# Designing a minibinder for a Marispirochaeta CYTH domain-containing protein

Target sequence: MSMEIEIKAWVDDPPLIEERLREKFGDALPVSKDDVYYETDGRFPGLNTLRLRKSGAKWILTYKDKSLEDGTEINREHETVVEEFEVIDELLRRFGCRKFLEKKKRGLLFSHEDLVIELVHVESLGTFLEIEKVLPVDTLELAGIEAAKKEILAVFDAVGIGRDRIEGRYYSDMLLDL

Starting binder: SLEEDFARLKAQFEAILADPNYSDIKFYAFAKGAMDFFDQQSDPDDPEYRELEARIRQRMREAVERARQ

Modelled complex:
Amino acid sequence: MSMEIEIKAWVDDPPLIEERLREKFGDALPVSKDDVYYETDGRFPGLNTLRLRKSGAKWILTYKDKSLEDGTEINREHETVVEEFEVIDELLRRFGCRKFLEKKKRGLLFSHEDLVIELVHVESLGTFLEIEKVLPVDTLELAGIEAAKKEILAVFDAVGIGRDRIEGRYYSDMLLDL
Amino acid sequence: SLEEDFARLKAQFEAILADPNYSDIKFYAFAKGAMDFFDQQSDPDDPEYRELEARIRQRMREAVERARQ
Repeated sequence: MSMEIEIKAWVDDPPLIEERLREKFGDALPVSKDDVYYETDGRFPGLNTLRLRKSGAKWILTYKDKSLEDGTEINREHETVVEEFEVIDELLRRFGCRKFLEKKKRGLLFSHEDLVIELVHVESLGTFLEIEKVLPVDTLELAGIEAAKKEILAVFDAVGIGRDRIEGRYYSDMLLDL
Repeated sequence: SLEEDFARLKAQFEAILADPNYSDIKFYAFAKGAMDFFDQQSDPDDPEYRELEARIRQRMREAVERARQ
């Protein structure tokens, strides 16, 4: 389980931003994420996101309470590896959780201090820089959230991404609006 | 390549452990990215890869346990 504080922004020039990220934060690792989202339909109090993520030969079941505050995502996240997609998919369908969205993300992962930084192409949307602070806790006080937001914004400034490029909508909402 | 990415990941792991400013929070941010790497492998039978993954997962569990105290 973890708490995540994330801000993302549109990237107009991916090669340039990649160059700056490598210069400031070093070498990257590849990222490849295929997500299937399920409707919860209010069945799970305090939980509004239910996702199966394909990651190579493994599947990751994620459930979380997502919230959005002034363009900043604040998530309480629980994840576990599952061996068989079809078993979990059938269980969710029997509980009435229908698939409603697929999302595909490919790119580069950088680590810096206590931040996770991803330069990713999201299929059908475009390229984004995602910066998040991930904590092994269930809750974080408001002051800690504001400090994390400030830290994240400083990285956007450092790589030259203006505040006007920050995207406050969830990827899922953007994909459903297509 | 996979070998180059693994060597980089291993070097990053050792550097974090040797950092005099080590913190569970810095480790957890690194470990989240490292888990994505291991989860993306289609055929991860190499004992060295499995050993590093296990070490990282164990330290992640320890970081969560310390945060709860």

All structures and effects described here come from computational models, and none has been checked by experiment.

## Candidate 1

The starting binder is the reference, the design to beat. What happens when its second helix changes alanine 29 to tryptophan and aspartate 39 to serine?

Prediction: The pair is predicted to impair binding, leaving no reliable binding arrangement. Ala29 rests against target Asp114, where a bulky ring may not fit. Asp39 forms a salt bridge with target Lys58, which serine cannot do. Either change could be responsible.

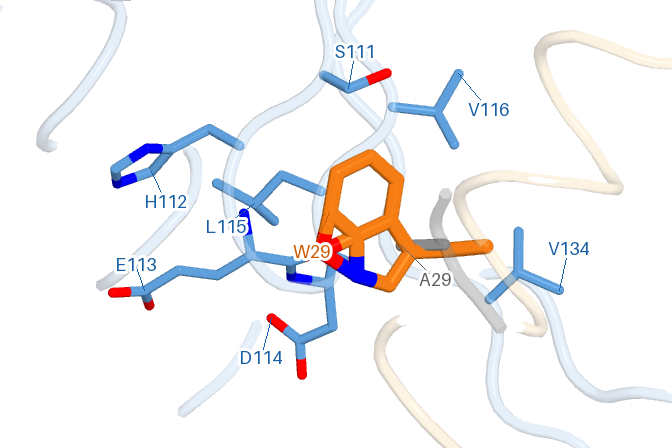
Alanine 29 to tryptophan near target Glu113, Asp114 and Val134, with the old side chain gray, the new one orange and target residues blue. Each close-up shows one of several predicted models, with close polar atoms joined by dashes; the discussion ignores those that don't recur across predictions.

## Candidate 2

What follows from changing alanine 29 to tyrosine and, in the third helix, alanine 63 to methionine?

Prediction: This candidate is predicted to destabilize the complex, and the model cannot place it with certainty. Ala63 has no lasting target contact in the reference, so suspicion falls on crowding between Tyr29 and target Asp114, although methionine may contribute.

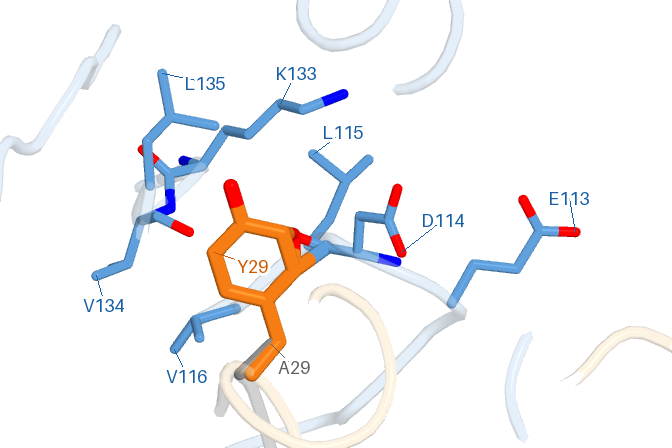
Alanine 29 to tyrosine beside target Asp114, Leu115 and Val134.

## Candidate 3

How does the second helix respond to changing glutamine 40 to arginine?

Prediction: Arginine is predicted to impair binding, and no dependable bound structure emerges. Gln40 hydrogen-bonds to the backbone of target Pro30 and lies against target Val31 and Ser32. A longer, charged side chain may fit this stretch of strand less well than a neutral amide.

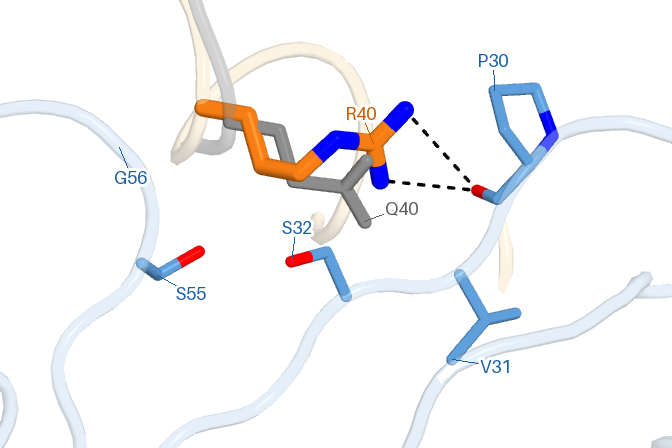
Glutamine 40 to arginine near target Pro30, Val31 and Ser32.

## Candidate 4

Suppose the second helix changes isoleucine 25 to phenylalanine and glycine 33 to alanine. What results?

Prediction: Together they are predicted to destabilize the complex, whose arrangement becomes uncertain. In the reference, Ile25 meets target Asp114 and Leu135, while Gly33 grazes target Leu109. Both changes add bulk, and either could hold the helix away from the target.

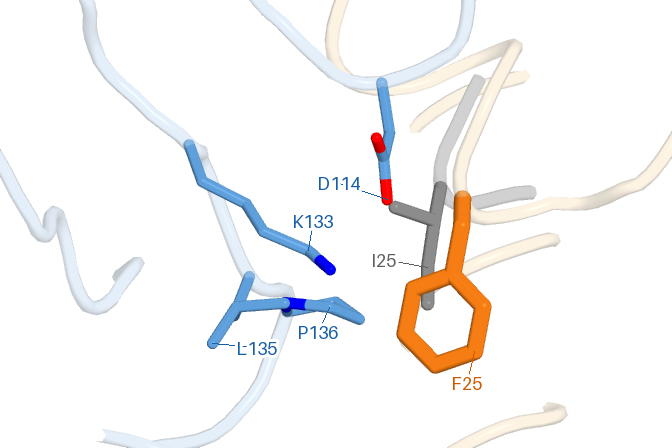
Isoleucine 25 to phenylalanine near target Asp114, Leu135 and Pro136.

## Candidate 5

What about changing glutamine 40 to lysine?

Prediction: Lysine is predicted to impair binding, again without a trustworthy placement. Like arginine, it replaces the amide bonded to target Pro30 with a long, positive side chain. Both were tried alone, strengthening the inference that this site suits glutamine better. The starting binder remains the reference.

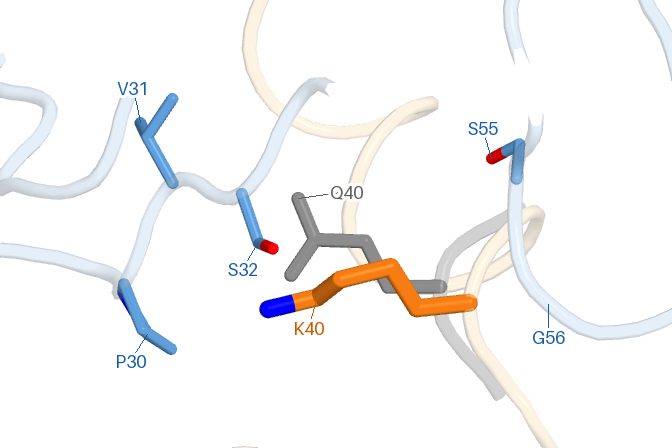
Glutamine 40 to lysine near target Pro30, Val31 and Ser32.

## Candidate 6

What is the effect of changing phenylalanine 13 to leucine in the first helix, along with aspartate 39 to leucine?

Prediction: The pair is predicted to improve binding greatly and becomes the reference. Position 13 makes no lasting target contact either way. Leu39 lies against target Ser55, giving up aspartate's backbone hydrogen bonds and its contacts with target Lys58 and Ile60.

Elsewhere, binder Leu2 and Leu9 reach target Pro30 and Leu29, respectively, and binder Arg8 hydrogen-bonds to the backbone of target Ala28. Binder Asp36 loses both a salt bridge with target Lys33 and an unfavorable approach to target Glu118. The binder may be settling into a better fit, but neither change can be credited alone.

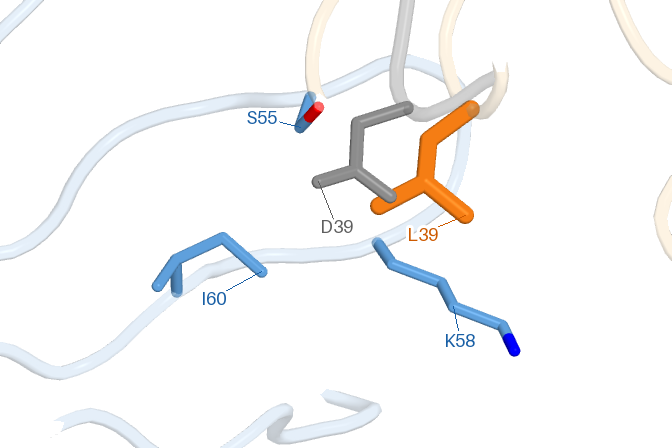
Aspartate 39 to leucine near target Ser55, Lys58 and Ile60.

## Candidate 7

How does the new reference respond to changing leucine 2 to phenylalanine, in the first helix, and leucine 39 to glutamate?

Prediction: These changes are predicted to destabilize the complex severely. Phe2 loses leucine's hydrophobic contact with target Pro30. Glu39 reaches target Ser55 and Ile60 but brings its negative charge close to target Glu79. Repulsion and lost packing could both matter, and binder Tyr28 also loses contact with target Met1 and Ser2.

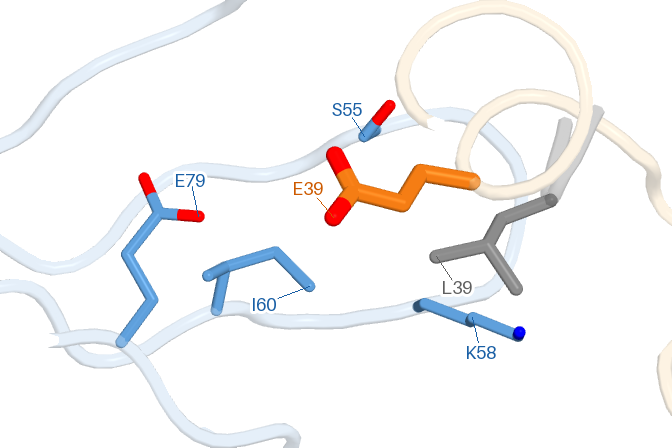
Leucine 39 to glutamate among target Ser55, Lys58, Ile60 and Glu79.

## Candidate 8

What if the changes are leucine 39 to lysine and, in the third helix, glutamate 53 to methionine?

Prediction: The candidate is predicted to impair binding severely, with no reliable docked structure. Methionine cannot keep Glu53's salt bridge to target Lys58. Replacing Leu39, which rests on target Ser55, also adds a positive charge near that lysine, plausibly turning attraction into repulsion.

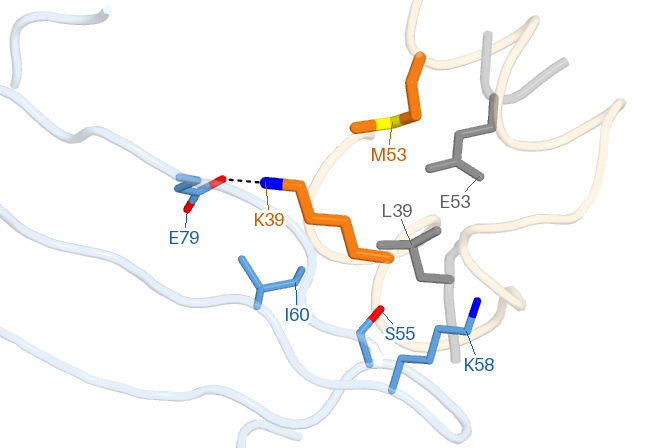
Leucine 39 to lysine and glutamate 53 to methionine near target Ser55, Lys58 and Glu79.

## Candidate 9

In the second helix, what comes of changing lysine 26 to asparagine and phenylalanine 30 to asparagine?

Prediction: The pair is predicted to destabilize the complex greatly, leaving its geometry unresolved. Lys26 forms a salt bridge with target Glu113, and Phe30 covers target Ser111. Short, neutral amides supply neither the charge nor the broad aromatic surface, so either loss could explain the result.

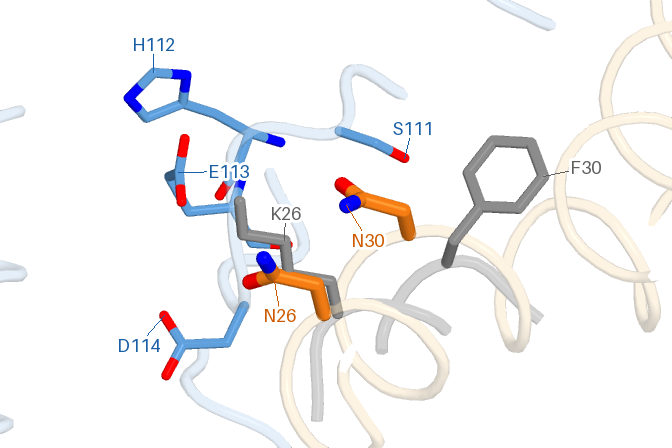
Lysine 26 to asparagine and phenylalanine 30 to asparagine, overlaid on the reference's pose near target Ser111 and Glu113.

## Candidate 10

What does changing alanine 34 to glycine do in the second helix?

Prediction: Glycine is predicted to improve binding, and the reference adopts it. Ala34 brushes target Leu29 and Leu109, whereas Gly34 brushes only Leu109. Binder Arg8 also loses its salt bridge to target Asp27. These contacts do not explain the gain. Glycine usually weakens helices, but removing the methyl group might ease a tight fit.

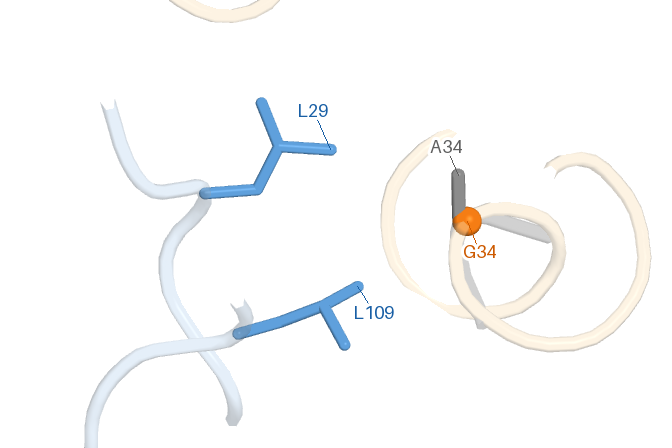
Alanine 34 to glycine beside target Leu29 and Leu109.

## Candidate 11

How does the binder fare on changing isoleucine 16 to methionine, in the first helix, and isoleucine 25 to serine?

Prediction: This combination is predicted to stabilize the complex and becomes the reference. Position 16 has no persistent target contact before or after. Ile25 presses against target Asp114, while Ser25 only skims target Asp114, Val134, Leu135 and Pro136. A small polar residue may suit this acidic loop, though Met16 could act through the binder's fold.

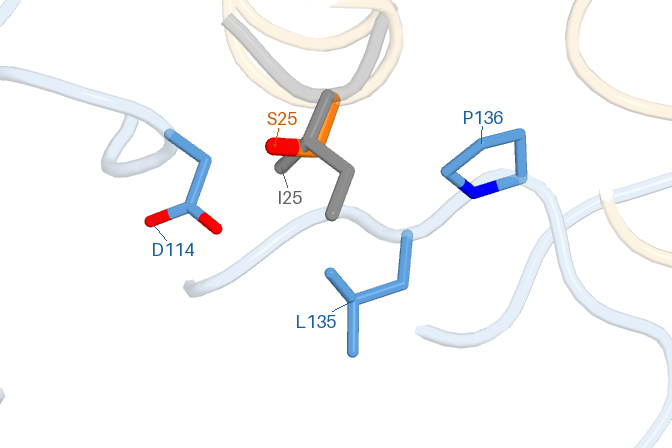
Isoleucine 25 to serine near target Asp114, Leu135 and Pro136.

## Candidate 12

What results from changing leucine 13 back to phenylalanine, together with lysine 26 to asparagine?

Prediction: Binding is predicted to stay about the same, so the reference is retained. Position 13 still lacks a lasting target contact. Asn26 remains against target Glu113, trading the salt bridge for a hydrogen bond to the backbone of target Asp114. Binder Lys32 loses its salt bridge to target Glu4.

Unless these changes offset each other, both are tolerated. That points tentatively to Leu39 as the main benefit in candidate 6, and to losing Phe30 as the main cost in candidate 9.

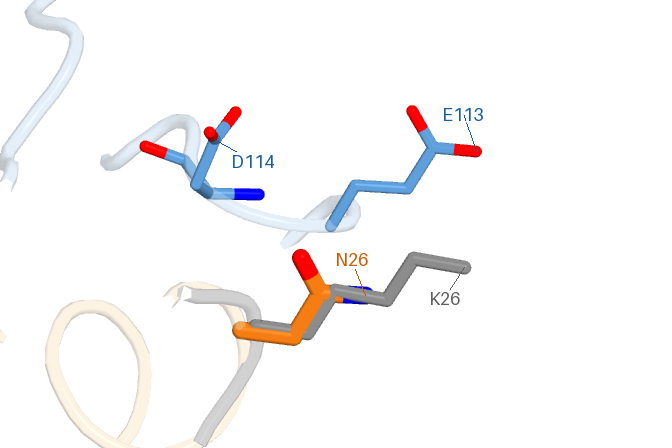
Lysine 26 to asparagine beside target Glu113 and Asp114.

## Candidate 13

What happens when the second helix changes lysine 32 to arginine and phenylalanine 37 to threonine?

Prediction: The changes are predicted to impair binding greatly. Arg32 keeps lysine's salt bridges to target Glu77 and Glu79, losing the one to Glu4 but hydrogen-bonding to target Ser2. Phe37 covers target Leu29 and Pro30, whereas Thr37 makes only glancing contacts. Binder Phe30 also leaves target Ser111. With the charge preserved, lost hydrophobic packing seems the likelier cause.

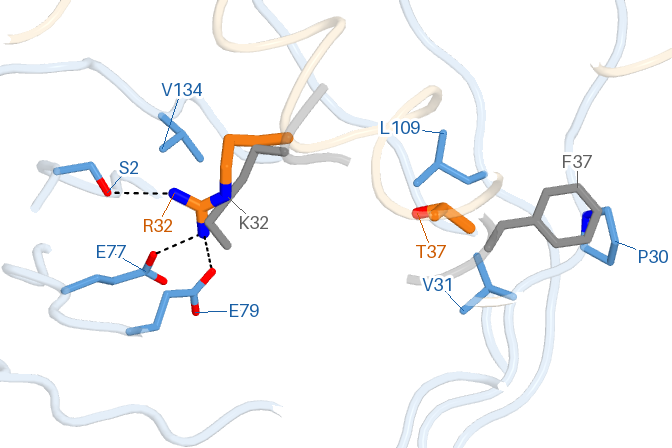
Lysine 32 to arginine and phenylalanine 37 to threonine, with target Ser2, Pro30, Glu77 and Glu79.

## Candidate 14

What is the effect of changing tyrosine 28 to arginine, in the second helix, and alanine 63 to methionine?

Prediction: This pair is predicted to destabilize the complex severely, and no convincing placement is found. Tyr28 lies across target Ser2, Val134 and Pro136, and Ala63 now also meets Pro136. Arginine may suit this largely nonpolar patch poorly, while methionine may crowd it.

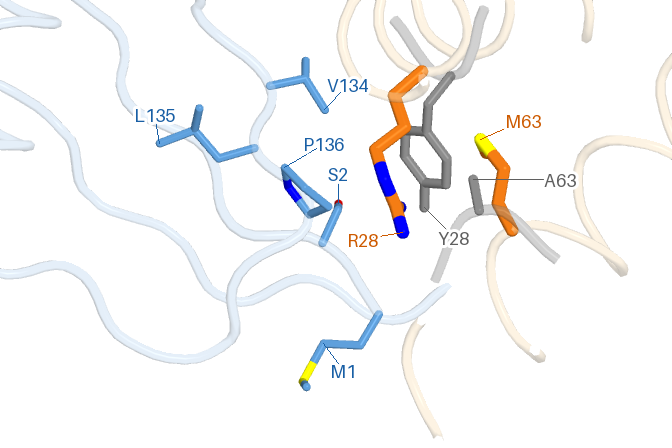
Tyrosine 28 to arginine and alanine 63 to methionine near target Ser2, Val134 and Pro136.

## Candidate 15

What about tyrosine 28 to aspartate, combined with lysine 32 to serine?

Prediction: Together they are predicted to impair binding severely, leaving the binder's position uncertain. Aspartate removes the ring covering target Val134 and Pro136. Serine removes the positive charge that pairs with target Glu4, Glu77 and Glu79. The binder thus probably loses packing while becoming more negative beside an acidic cluster.

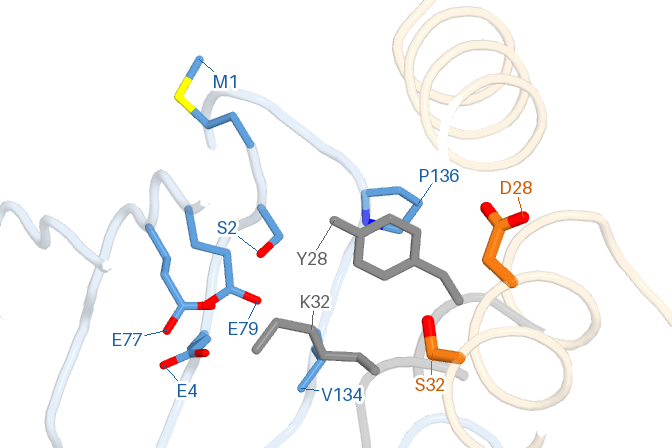
Tyrosine 28 to aspartate and lysine 32 to serine, overlaid on the reference's pose near target Glu4, Glu77, Glu79 and Val134.

## Candidate 16

What follows from changing serine 25 to valine and tyrosine 28 to valine?

Prediction: The two valines are predicted to destabilize the complex. Val25 makes firmer contact than serine with target Asp114 and Pro136. Val28 keeps Pro136 but no longer reaches target Ser2 or Val134, and binder Ala63 leaves Pro136. Hydrophobicity alone may not replace tyrosine's reach, although Val25 could share the blame.

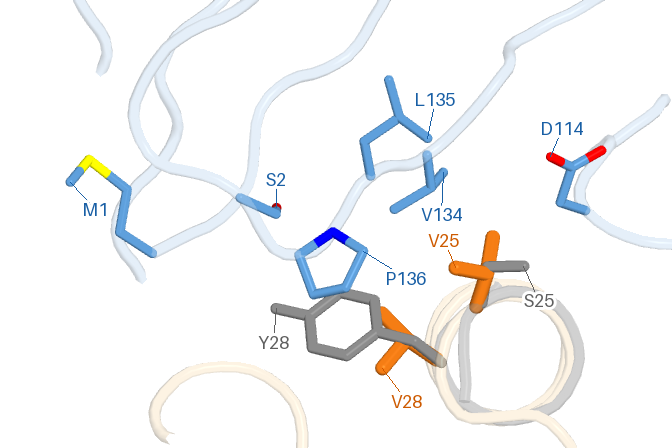
Serine 25 to valine and tyrosine 28 to valine near target Ser2, Asp114, Val134 and Pro136.

## Candidate 17

How does the binder respond to changing serine 25 to asparagine and alanine 63 to methionine?

Prediction: The candidate is predicted to impair binding greatly. Asn25 sits against target Asp114, which serine only skims, and Met63 keeps alanine's contact with target Pro136. The contacts offer no clear explanation. Crowding is possible, since both side chains grow, but methionine 63 is never tried alone.

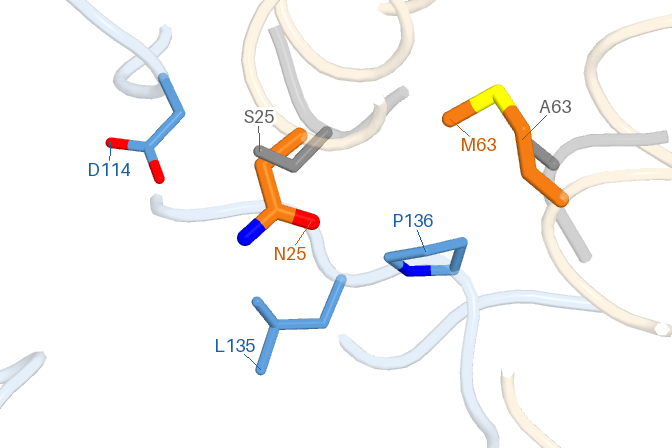
Serine 25 to asparagine and alanine 63 to methionine near target Asp114, Leu135 and Pro136.

## Candidate 18

What results from changing arginine 8 to leucine, in the first helix, and tyrosine 28 to tryptophan?

Prediction: These changes are predicted to destabilize the complex. Leu8 loses arginine's contact with target Asp27 and its hydrogen bond to the backbone of target Ala28. Trp28 preserves tyrosine's contacts with target Ser2, Val134 and Pro136, though binder Lys32 loses its salt bridge to target Glu4. Losing Arg8 is a plausible cause, but the larger ring may also cost something.

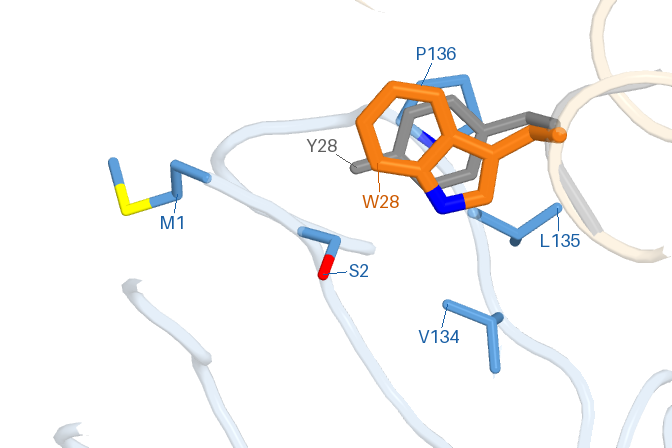
Tyrosine 28 to tryptophan against target Ser2, Val134 and Pro136.

## What the predictions favor

The best design is candidate 11, which carries Leu13, Met16, Ser25, Gly34 and Leu39. It is predicted to bind far better than the starting binder, with a confidently modelled interface.

Final binder: SLEEDFARLKAQLEAMLADPNYSDSKFYAFAKGGMDFFLQQSDPDDPEYRELEARIRQRMREAVERARQ

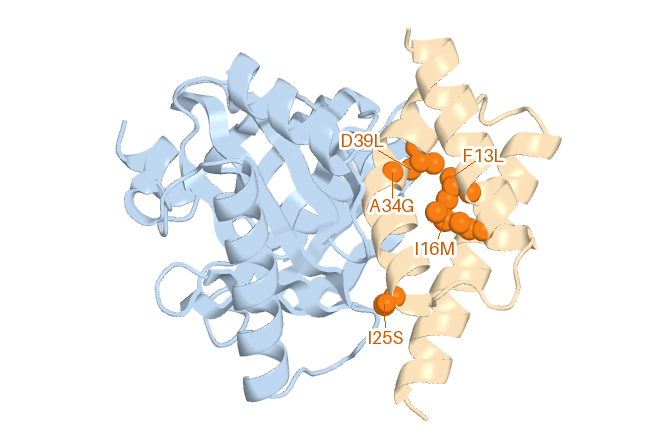
The final complex, with the target pale blue, the binder pale orange and side chains that differ from the start as orange spheres.

Because most changes come in pairs, these preferences are largely inferred. The predictions favor broad nonpolar contacts: binder Tyr28 across target Val134 and Pro136, Phe30 on target Ser111, and Leu2, Leu9 and Phe37 over target Leu29 and Pro30. Leucine is the preferred residue tried at position 39, beside target Ser55.

They also favor matched charges, with binder Lys32 facing target Glu4, Glu77 and Glu79, Asp36 facing target Arg53, and Glu53 facing target Lys58. Binder Arg8 and Gln40 supply hydrogen bonds to the target backbone, the latter now at Ser32. Position 26 appears to accept lysine or asparagine.

Small side chains are favored at binder positions 25, 29, 33, 34 and 63, with only Gly34 demonstrated alone in the models. The predictions argue against added bulk at those sites, lysine or arginine at 40, a charge at 39, and giving up the aromatic rings at 28, 30 and 37.